How can a small protein grip a surface on which greasy side chains sit among charged ones? The site here, on a DUF6932 family protein from Eubacteriales, is mostly helical and mixes aliphatic and aromatic groups with lysines, an arginine and acids. Covering the nonpolar groups releases water, but covering a charge is costly unless it finds a partner.

Target sequence: MDFNEYGLINPGIHEMDMDDFHISFVKQFTTSQRRQLIFDSLLRFVAKMFKDFNIYEIWIDGSYVTEKINPNDVDIVIFFSVEDFIRVSKIWDVIRKDAVNIDPYCAVAVTEENKQKLSSADINTIINKRNYWKGQFGFDREDRPKGIINIKADNIVEYIKGGESGVV

Starting binder, an 86-residue minibinder: MSDLEELLEKLEKLLYKVESGNDKELSLIAFAMAFEDFKQAVSKDGDDEDSLKIIEEFSDIFDEMVEEYFKNNKDFNFKFSKKKKR

In silico complex, binder last:
């Protein structure tokens, strides 16, 4: 992953697998004291979420996906099924307050099934919130466009399944 | 108007649509998202007592909405428990 002259990845939502993410944002930062710690926290948090909920993808955002050597945390957006978003929203305050090194946000996935099953008002609400997160994390504080990392659920599940002895 | 006051006004407008009759435009998803926005804003502003009381009241309303949603969608299932077993 290449950073531009402002230390930002190019604008857009960039799909990666967990191995490529680990290489690009953890292993390549050889002087970082915090990036591996935050990555370990991310894995534990995501593994817990995927055990209990139907999740389609996550976005990884904020200073963690820049050239900053020692970010304080990682910003993530988790895209749940409709039913599990409703369930998780009842306890999200507890989940967020217990999340160490992670600043997590919950959202509803935009899927072909949702487009066909939900009312126009509901699907517009979901799409508008997804666009809000693109705007929130697609620019830095000086309004420079920057990229967001997307990791699909299938890849995360596969990484966690291989992970007891295979976590690299 | 503060960010908390704007978020609360949005929640109250959504609730008013429910209480005033046919609320076809109110969805559980829209309410849940607005409620999360409000709760996060209260947390960032230091969890003041009046705002926490408001959260508790809206939590009771939200619980009723969720209960009605799942009552009307009885095929909600444990998709992750498909297979198991012996």
């Amino acid at each position: 992953m290449d950073f531009n002259e402002y230390g930002l990845i190019n604008p857009g939502i960039h799909e990666m697998d967990m191995d490529d993410f680990h290489i690009s944002f953890v292993k390549q930062f050889t002087t970082s004291q915090r990036r591996q710690l935050i990555f370990d926290s991310l894995l534990r948090f995501v593994a817990k979420m995927f055990k209990d909920f139907n999740i389609y993808e996550i976005w990884i955002d904020g200073s963690y996906v820049t050239e900053k050597i020692n970010p304080n945390d990682v910003d993530i957006v988790i895209f749940f099924s409709v039913e599990d978003f409703i369930r998780v929203s009842k306890i999200w305050d507890v989940i967020r307050k217990d999340a160490v090194n992670i600043d997590p946000y919950c959202a509803v996935a935009v899927t072909e099934e949702n487009k066909q099953k939900l009312s126009s008002a509901d699907i517009n609400t979901i799409i508008n919130k997804r666009n809000y997160w693109k705007g929130q994390f697609g620019f830095d504080r000086e309004d420079r466009p920057k990229g967001i990392i997307n990791i699909k659920a299938d890849n995360i599940v596969e990484y966690i399944k291989g992970g007891e002895s295979g976590v690299v | 108007m503060s960010d908390l006051e704007e978020l609360l006004e949005k929640l109250e407008k959504l609730l008013y649509k429910v209480e005033s009759g046919n609320d076809k435009e109110l969805s559980l998803i829209a309410f849940a998202m607005a409620f999360e926005d409000f709760k996060q804003a209260v947390s960032k502003d230091g969890d003041d007592e009046d705002s926490l009381k408001i959260i508790e009241e809206f939590s009771d309303i939200f619980d009723e909405m969720v209960e009605e949603y799942f009552k009307n969608n009885k095929d909600f299932n444990f998709k992750f428990s498909k297979k198991k077993k012996r």

All the structures and binding effects that follow come from computation, not from measurement.

The binder meets the site mainly with its second and third helices and nearby loops. Each design makes substitutions in the template, the best binder so far, and is compared with it. Substituted residues always belong to the binder.

What is your verdict on Asp63→Gln: tighter, looser or the same binding?

Prediction: Looser. In the template, Asp63 on the third helix forms a salt bridge with the target's Lys90. Glutamine can hydrogen-bond but has no charge, so losing that pairing is the likely cost. The design has no reliable bound structure in which to check this, and the template stays.

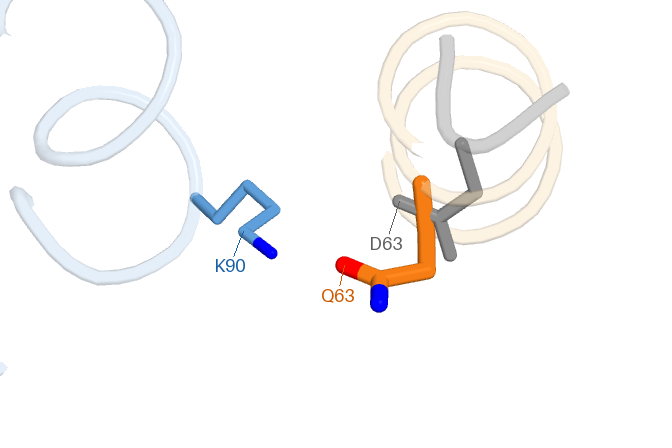
Asp63→Gln beside the target's Lys90, with the old side chain gray, the new one orange and target residues blue. In every panel, a dashed line is a polar contact in that particular model; the discussion ignores those that don't recur across predictions.

Do Ile29→Trp, Phe70→Leu and Phe80→Glu together improve complementarity with the target?

Prediction: No, binding is about unchanged. Ile29, on the second helix, lies against the target's Val82, Leu118, Asp122 and Ile126. Tryptophan gives up Ile126 but reaches Phe85, Ile86 and Val108. Meanwhile the binder shifts, Leu70 loses the old ring's hold on target Glu83, Ile86 and Arg87, and Glu80 lets go of target Phe53. Gains and losses may cancel. The template is retained.

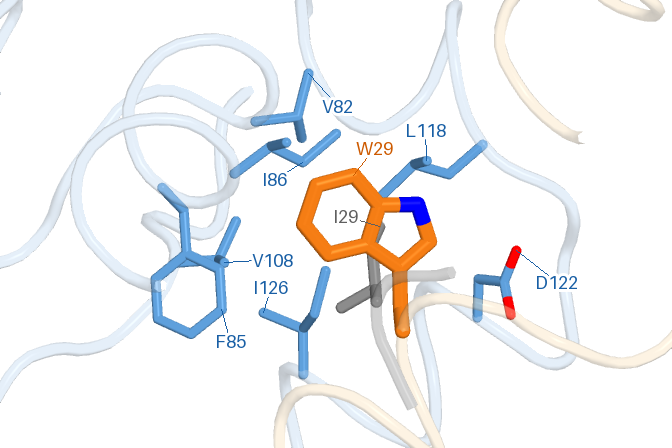
Ile29→Trp among the target's Val82, Phe85, Ile86, Val108, Leu118, Asp122 and Ile126.

Relative to the template, is the Lys83→Ile design a tighter or a looser binder?

Prediction: Tighter. Neither side chain at this position in the binder's tail touches the target steadily, and the binder's Tyr69 and Phe76 actually lose contacts. The interface therefore does not explain the gain. Ile83 is carried into the new template.

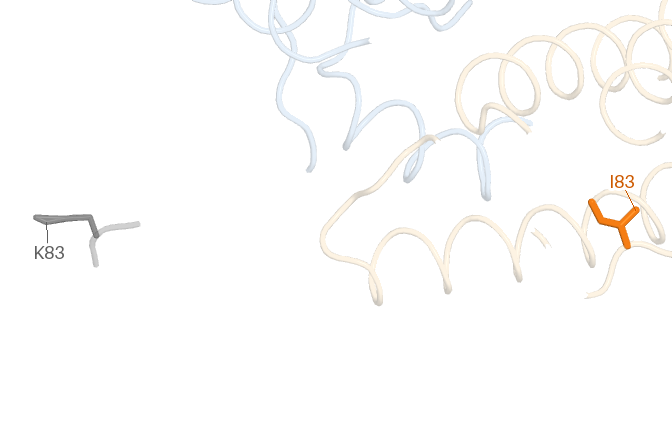
Lys83→Ile, with the old binder laid onto the new pose and no target residue near enough to draw.

How would you call Leu26→Asp, Ile29→Leu and Ser59→Asp: tighter, looser or the same?

Prediction: Looser. Leu26, in the loop before the second helix, has no steady partner, whereas aspartate lands against the target's Asp122, acid beside acid. Leu29 keeps target Val82 and finds Phe85, but leaves Leu118 and Asp122. Position 59, on the third helix, stays out of regular contact. Repulsion and altered packing are both suspects, and the template stands.

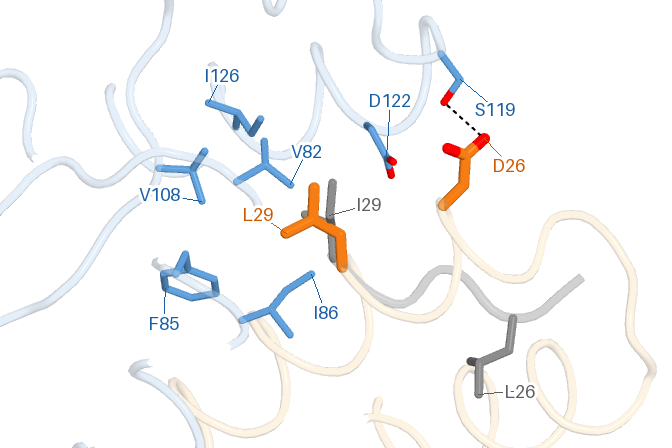
Ile29→Leu and Leu26→Asp near the target's Val82, Phe85, Ser119, Asp122 and Ile126.

Does Leu26→Asp on its own improve the fit?

Prediction: No, binding worsens. Where leucine had no lasting contact, aspartate gains a hydrogen bond to the target's Ser119, but it again sits against target Asp122, and the binder moves. The like charges probably cost more than the hydrogen bond repays. We keep the template.

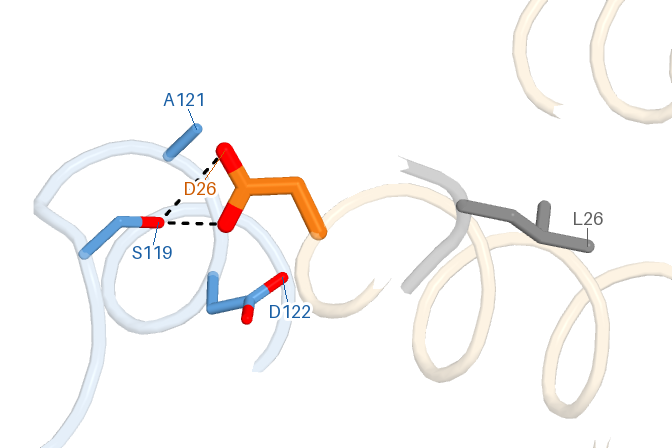
Leu26→Asp near the target's Ser119, Ala121 and Asp122, with the old binder laid onto the new pose.

Against the template, do Ile29→Leu and Lys84→Val make a tighter or a looser binder?

Prediction: Looser. Leu29 holds target Val82 and Leu118 but not Asp122, and as the binder shifts, its Ser27 loses a hydrogen bond to that same aspartate. In the tail, Val84 only grazes target Arg87, where lysine had no steady partner. Either substitution could be responsible, and neither is kept.

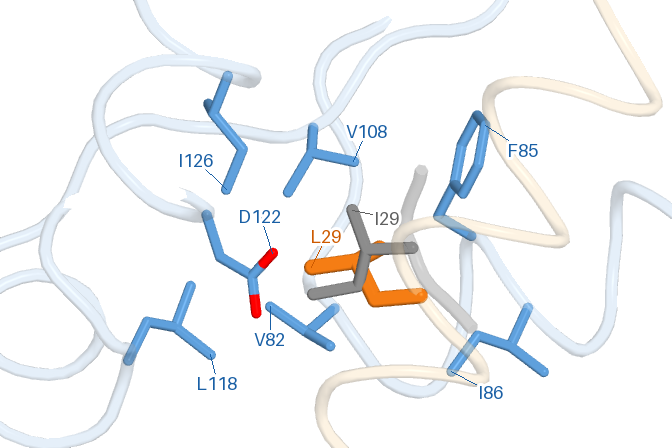
Ile29→Leu among the target's Val82, Phe85, Ile86, Val108, Leu118, Asp122 and Ile126.

Your verdict on Glu36→Tyr with Phe70→Tyr: tighter, looser or the same?

Prediction: Looser. Glu36, on the second helix, rests on the target's Trp92 and Cys106. Tyrosine keeps that packing and adds hydrogen bonds to Trp92 and the Cys106 backbone. But Tyr70, on the third helix, loses phenylalanine's contact with target Glu83 and Arg87, and the repositioned binder gives up packing on target Tyr105, Ser89 and Lys90. Local gains can evidently accompany a poorer overall fit. The template stays.

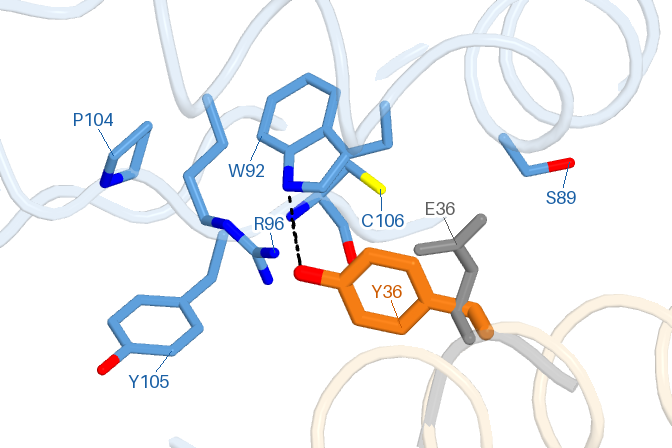
Glu36→Tyr near the target's Ser89, Trp92, Arg96, Tyr105 and Cys106.

Does Lys84→Val alone make the interface more complementary?

Prediction: No, binding worsens. Neither residue has a steady target contact, although the binder shifts and its Tyr69 regains target Ile86. The contacts offer no explanation, but the result means we cannot pin the earlier paired loss on Leu29 alone. Lys84 remains.

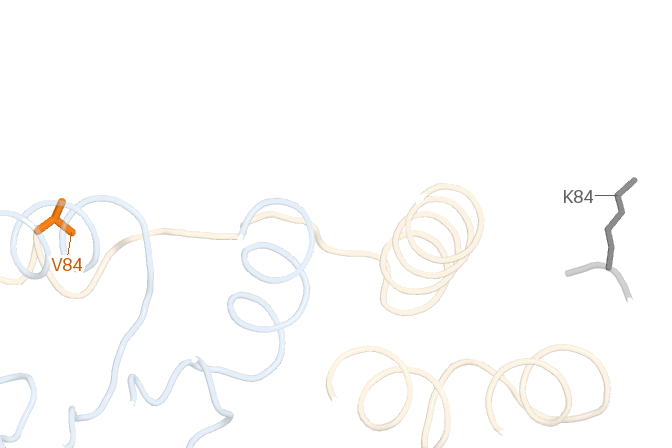
Lys84→Val, with the old binder laid onto the new pose and no target residue within drawing range.

Compared with the template, is a design with Met33→Ile, Phe62→Tyr and Phe70→Tyr tighter or looser?

Prediction: Tighter. On the third helix, Phe62 simply packs against the target's Ser89 and Lys90. Tyrosine keeps the ring on Lys90, and its hydroxyl hydrogen-bonds to Ser89 and the backbone of target Ile86. On the second helix, Ile33 retains methionine's contact with target Phe85, trading Val108 and Ile126 for Lys129. Tyr70 leaves target Glu83 and just brushes Arg87, while the binder's Phe76 settles onto target Glu83 and Ile86.

The hydroxyl is an appealing explanation, since it adds polar partners while preserving the ring, but no design isolates it. All three substitutions enter the template.

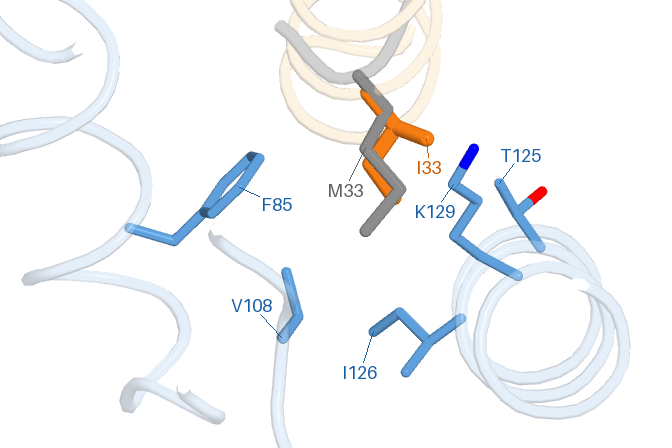
Met33→Ile among the target's Phe85, Val108, Thr125, Ile126 and Lys129.

Tighter, looser or the same: what do you say to Ile33→Gln with Asp63→Tyr?

Prediction: Much looser. Glutamine puts a polar amide where Ile33 covers the target's Phe85, and tyrosine removes the charge that pairs with target Lys90. No dependable complex emerges, so these are inferences from the old contacts, though the second echoes Asp63→Gln. The template is unchanged.

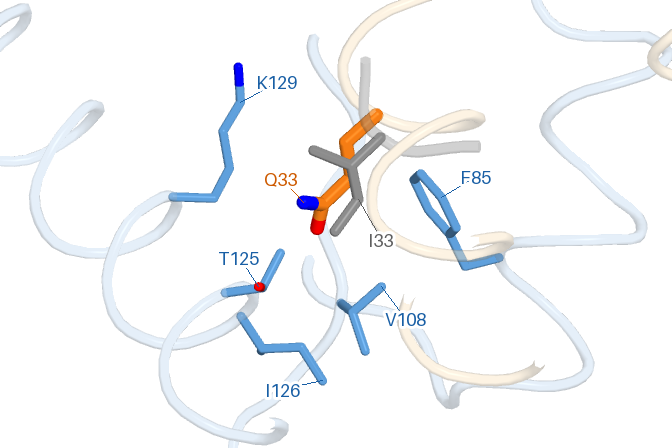
Ile33→Gln near the target's Phe85, Val108, Thr125, Ile126 and Lys129.

Do Glu36→Arg and Lys74→Asp improve complementarity?

Prediction: No, binding worsens sharply. In this template Glu36 forms a salt bridge with the target's Arg96, besides packing on Trp92 and Cys106, and the loop residue Lys74 lightly touches target Glu83. Each reversal would bring like charges together. That is a plausible cause, but the design's placement is too uncertain to confirm it. Both substitutions are dropped.

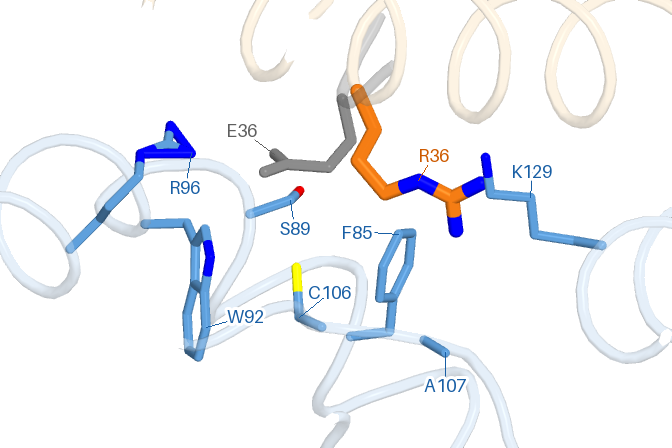
Glu36→Arg near the target's Trp92, Arg96, Cys106 and Lys129, with the variant laid onto the earlier design's pose.

Next to the template, does Gln40→Pro bind more tightly or more loosely?

Prediction: Far more loosely. Gln40 lies within the second helix, against the target's Tyr105. Proline lacks the backbone NH that a helix needs, so it probably distorts the segment carrying much of the interface. No trustworthy bound arrangement is found, and Gln40 stays.

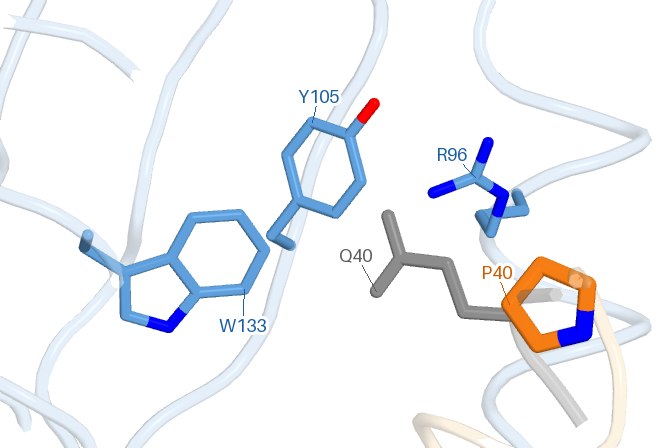
Gln40→Pro near the target's Arg96, Tyr105 and Trp133.

What is the verdict on Ile33→Met with Val66→Tyr: tighter, looser or the same?

Prediction: Much looser. Methionine adds target Val108 and Ile126 to isoleucine's contacts, and Tyr66, on the third helix, touches target Ile86 and Lys90 just as valine does. Yet the binder shifts, and its Asp47 loses a salt bridge to target Lys97. Since earlier templates accommodate Met33, the bulk of Tyr66 is the likelier culprit, although it is not tested alone. The template holds.

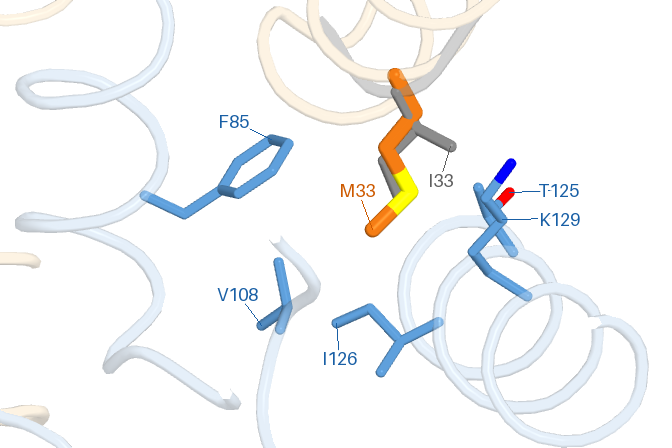
Ile33→Met among the target's Phe85, Val108, Thr125, Ile126 and Lys129.

Is the fit improved by Ser27→Glu and Phe76→Leu?

Prediction: No, binding is much weaker. Both positions lie in loops. Ser27 hydrogen-bonds to the target's Asp122, and Phe76 spreads across target Val82, Glu83, Ile86 and Leu118. Neither replacement keeps a steady contact, and the binder moves. Glutamate is a poor partner for an acid and leucine offers less surface than the ring, so both may contribute. Neither is adopted.

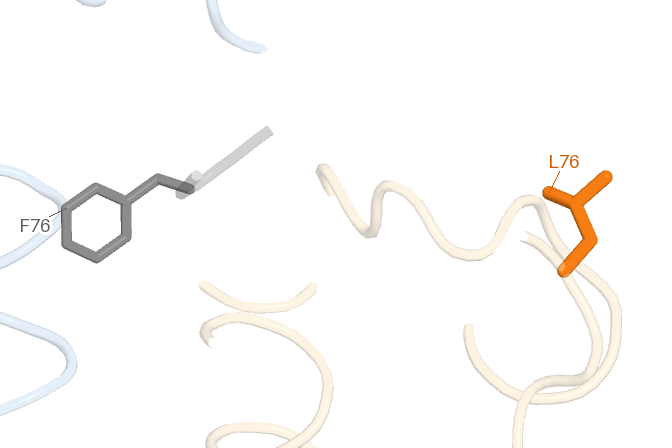
Phe76→Leu, with the old binder laid onto the new pose and no target residue close enough to show.

Relative to the template, is Ile29→Leu by itself tighter or looser?

Prediction: Looser. Leucine keeps target Asp122 and picks up Phe85, but abandons Val82, Leu118 and Ile126. The binder shifts, and its Phe76 also slips off target Val82. These isomers differ in where they branch, so shape rather than greasiness appears to matter here. Ile29 is retained.

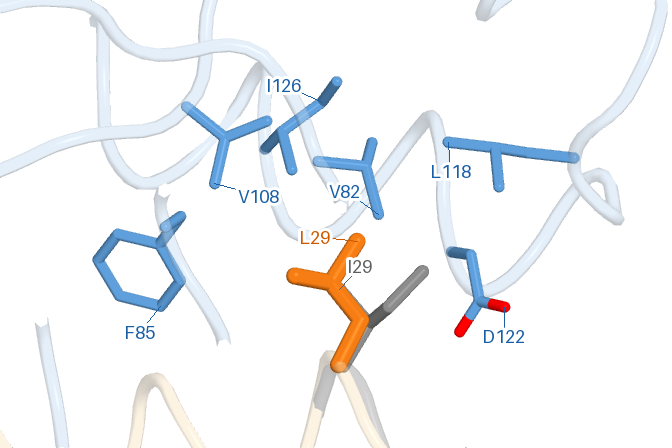
Ile29→Leu among the target's Val82, Phe85, Val108, Leu118, Asp122 and Ile126.

How do you judge Ile33→Phe with Glu36→Tyr: tighter, looser or the same?

Prediction: Much looser. Phe33 keeps isoleucine's partners and also reaches target Ala107, Val108 and Thr125. Tyr36 hydrogen-bonds to target Trp92 but forfeits glutamate's salt bridge with Arg96. Two rings a helical turn apart may push the helix out of place: the binder shifts, its Ile29 leaves target Leu118, and its Asp47 parts from target Lys97. The template stays.

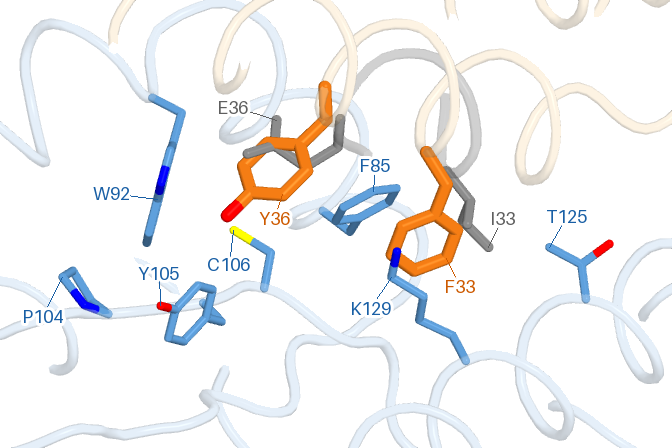
Ile33→Phe and Glu36→Tyr near the target's Phe85, Trp92, Cys106, Thr125 and Lys129.

Do Ile29→Lys, Asp47→Ser and Tyr62→Glu give a more complementary interface?

Prediction: No, binding is far worse. Lysine brings a charge to a largely nonpolar patch, serine cannot replace the loop residue Asp47 in its salt bridge with target Lys97, and glutamate removes the ring that lies on target Lys90. With no credible complex to inspect, we cannot divide the blame. None is kept.

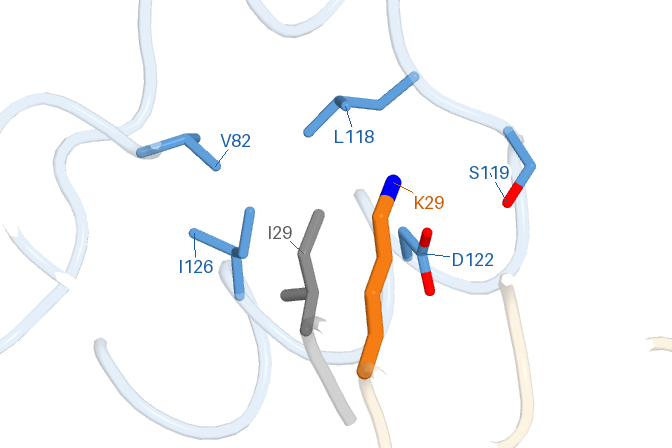
Ile29→Lys near the target's Val82, Leu118, Ser119, Asp122 and Ile126, with the variant laid onto the earlier design's pose.

Compared with the template, do Glu25→Lys and Ser59→Asp give a tighter or a looser binder?

Prediction: Tighter. Ser59 has no steady partner, but aspartate forms a salt bridge with the target's Lys90, joining the binder's Asp63. Loop position 25 makes no lasting contact with either charge. Elsewhere, the binder's Asn77 trades a hydrogen bond to the target backbone for one to Asp122, and its Val66 leaves target Ile86. The new bridge is a plausible source of the gain, but Asp59 is never tested alone and did not form it in the earlier combination. Both substitutions are kept.

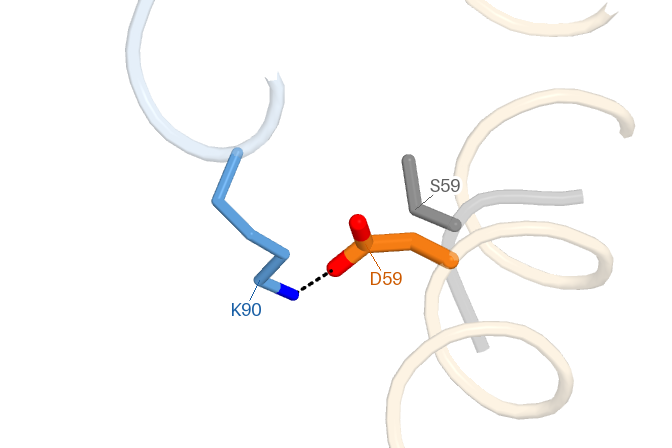
Ser59→Asp beside the target's Lys90.

This design is the best overall and is predicted to bind far better than the start, with a confidently modelled interface. It carries Glu25→Lys, Met33→Ile, Ser59→Asp, Phe62→Tyr, Phe70→Tyr and Lys83→Ile.

Final binder: MSDLEELLEKLEKLLYKVESGNDKKLSLIAFAIAFEDFKQAVSKDGDDEDSLKIIEEFDDIYDEMVEEYYKNNKDFNFKFSKIKKR

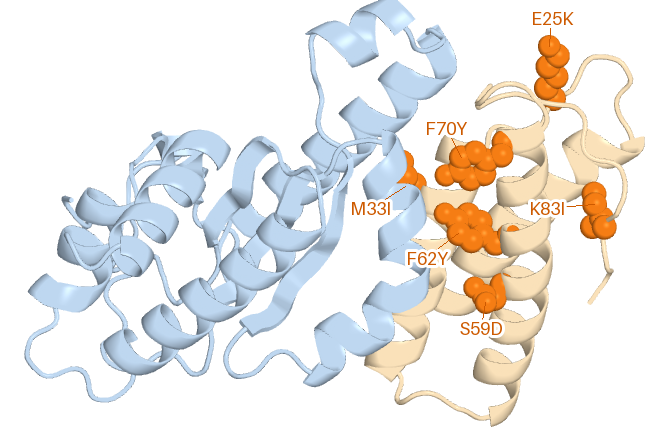
The whole final complex, with the target pale blue, the binder pale orange and side chains that differ from the start as orange spheres.

So what does this target want? The predictions favor a nonpolar center built on an unbroken second helix. Binder position 29 suits isoleucine, against target Val82, Leu118 and Ile126, though tryptophan is tolerated in one combination. Ile33 covers target Phe85, Glu36 rests on target Trp92, Gln40 meets target Tyr105, and the ring of Phe76 spans target Val82, Ile86 and Leu118.

Around that center, the predictions favor matched polar groups. Binder acids at 59 and 63 face target Lys90, while those at 37 and 47 face target Lys129 and Lys97. Tyr62 offers both a ring and a hydroxyl near target Ser89, and the neutral donors Ser27 and Asn77 serve target Asp122.

They argue against an acid at binder position 26, leucine at 29, proline at 40, loss of the charge at 63 and, for reasons unclear, valine at 84. On weaker evidence, from combined substitutions, they also discourage charge reversal at 36 and bulky rings at 33, 36 or 66, where extra size can add local contacts while the binder loses its hold elsewhere.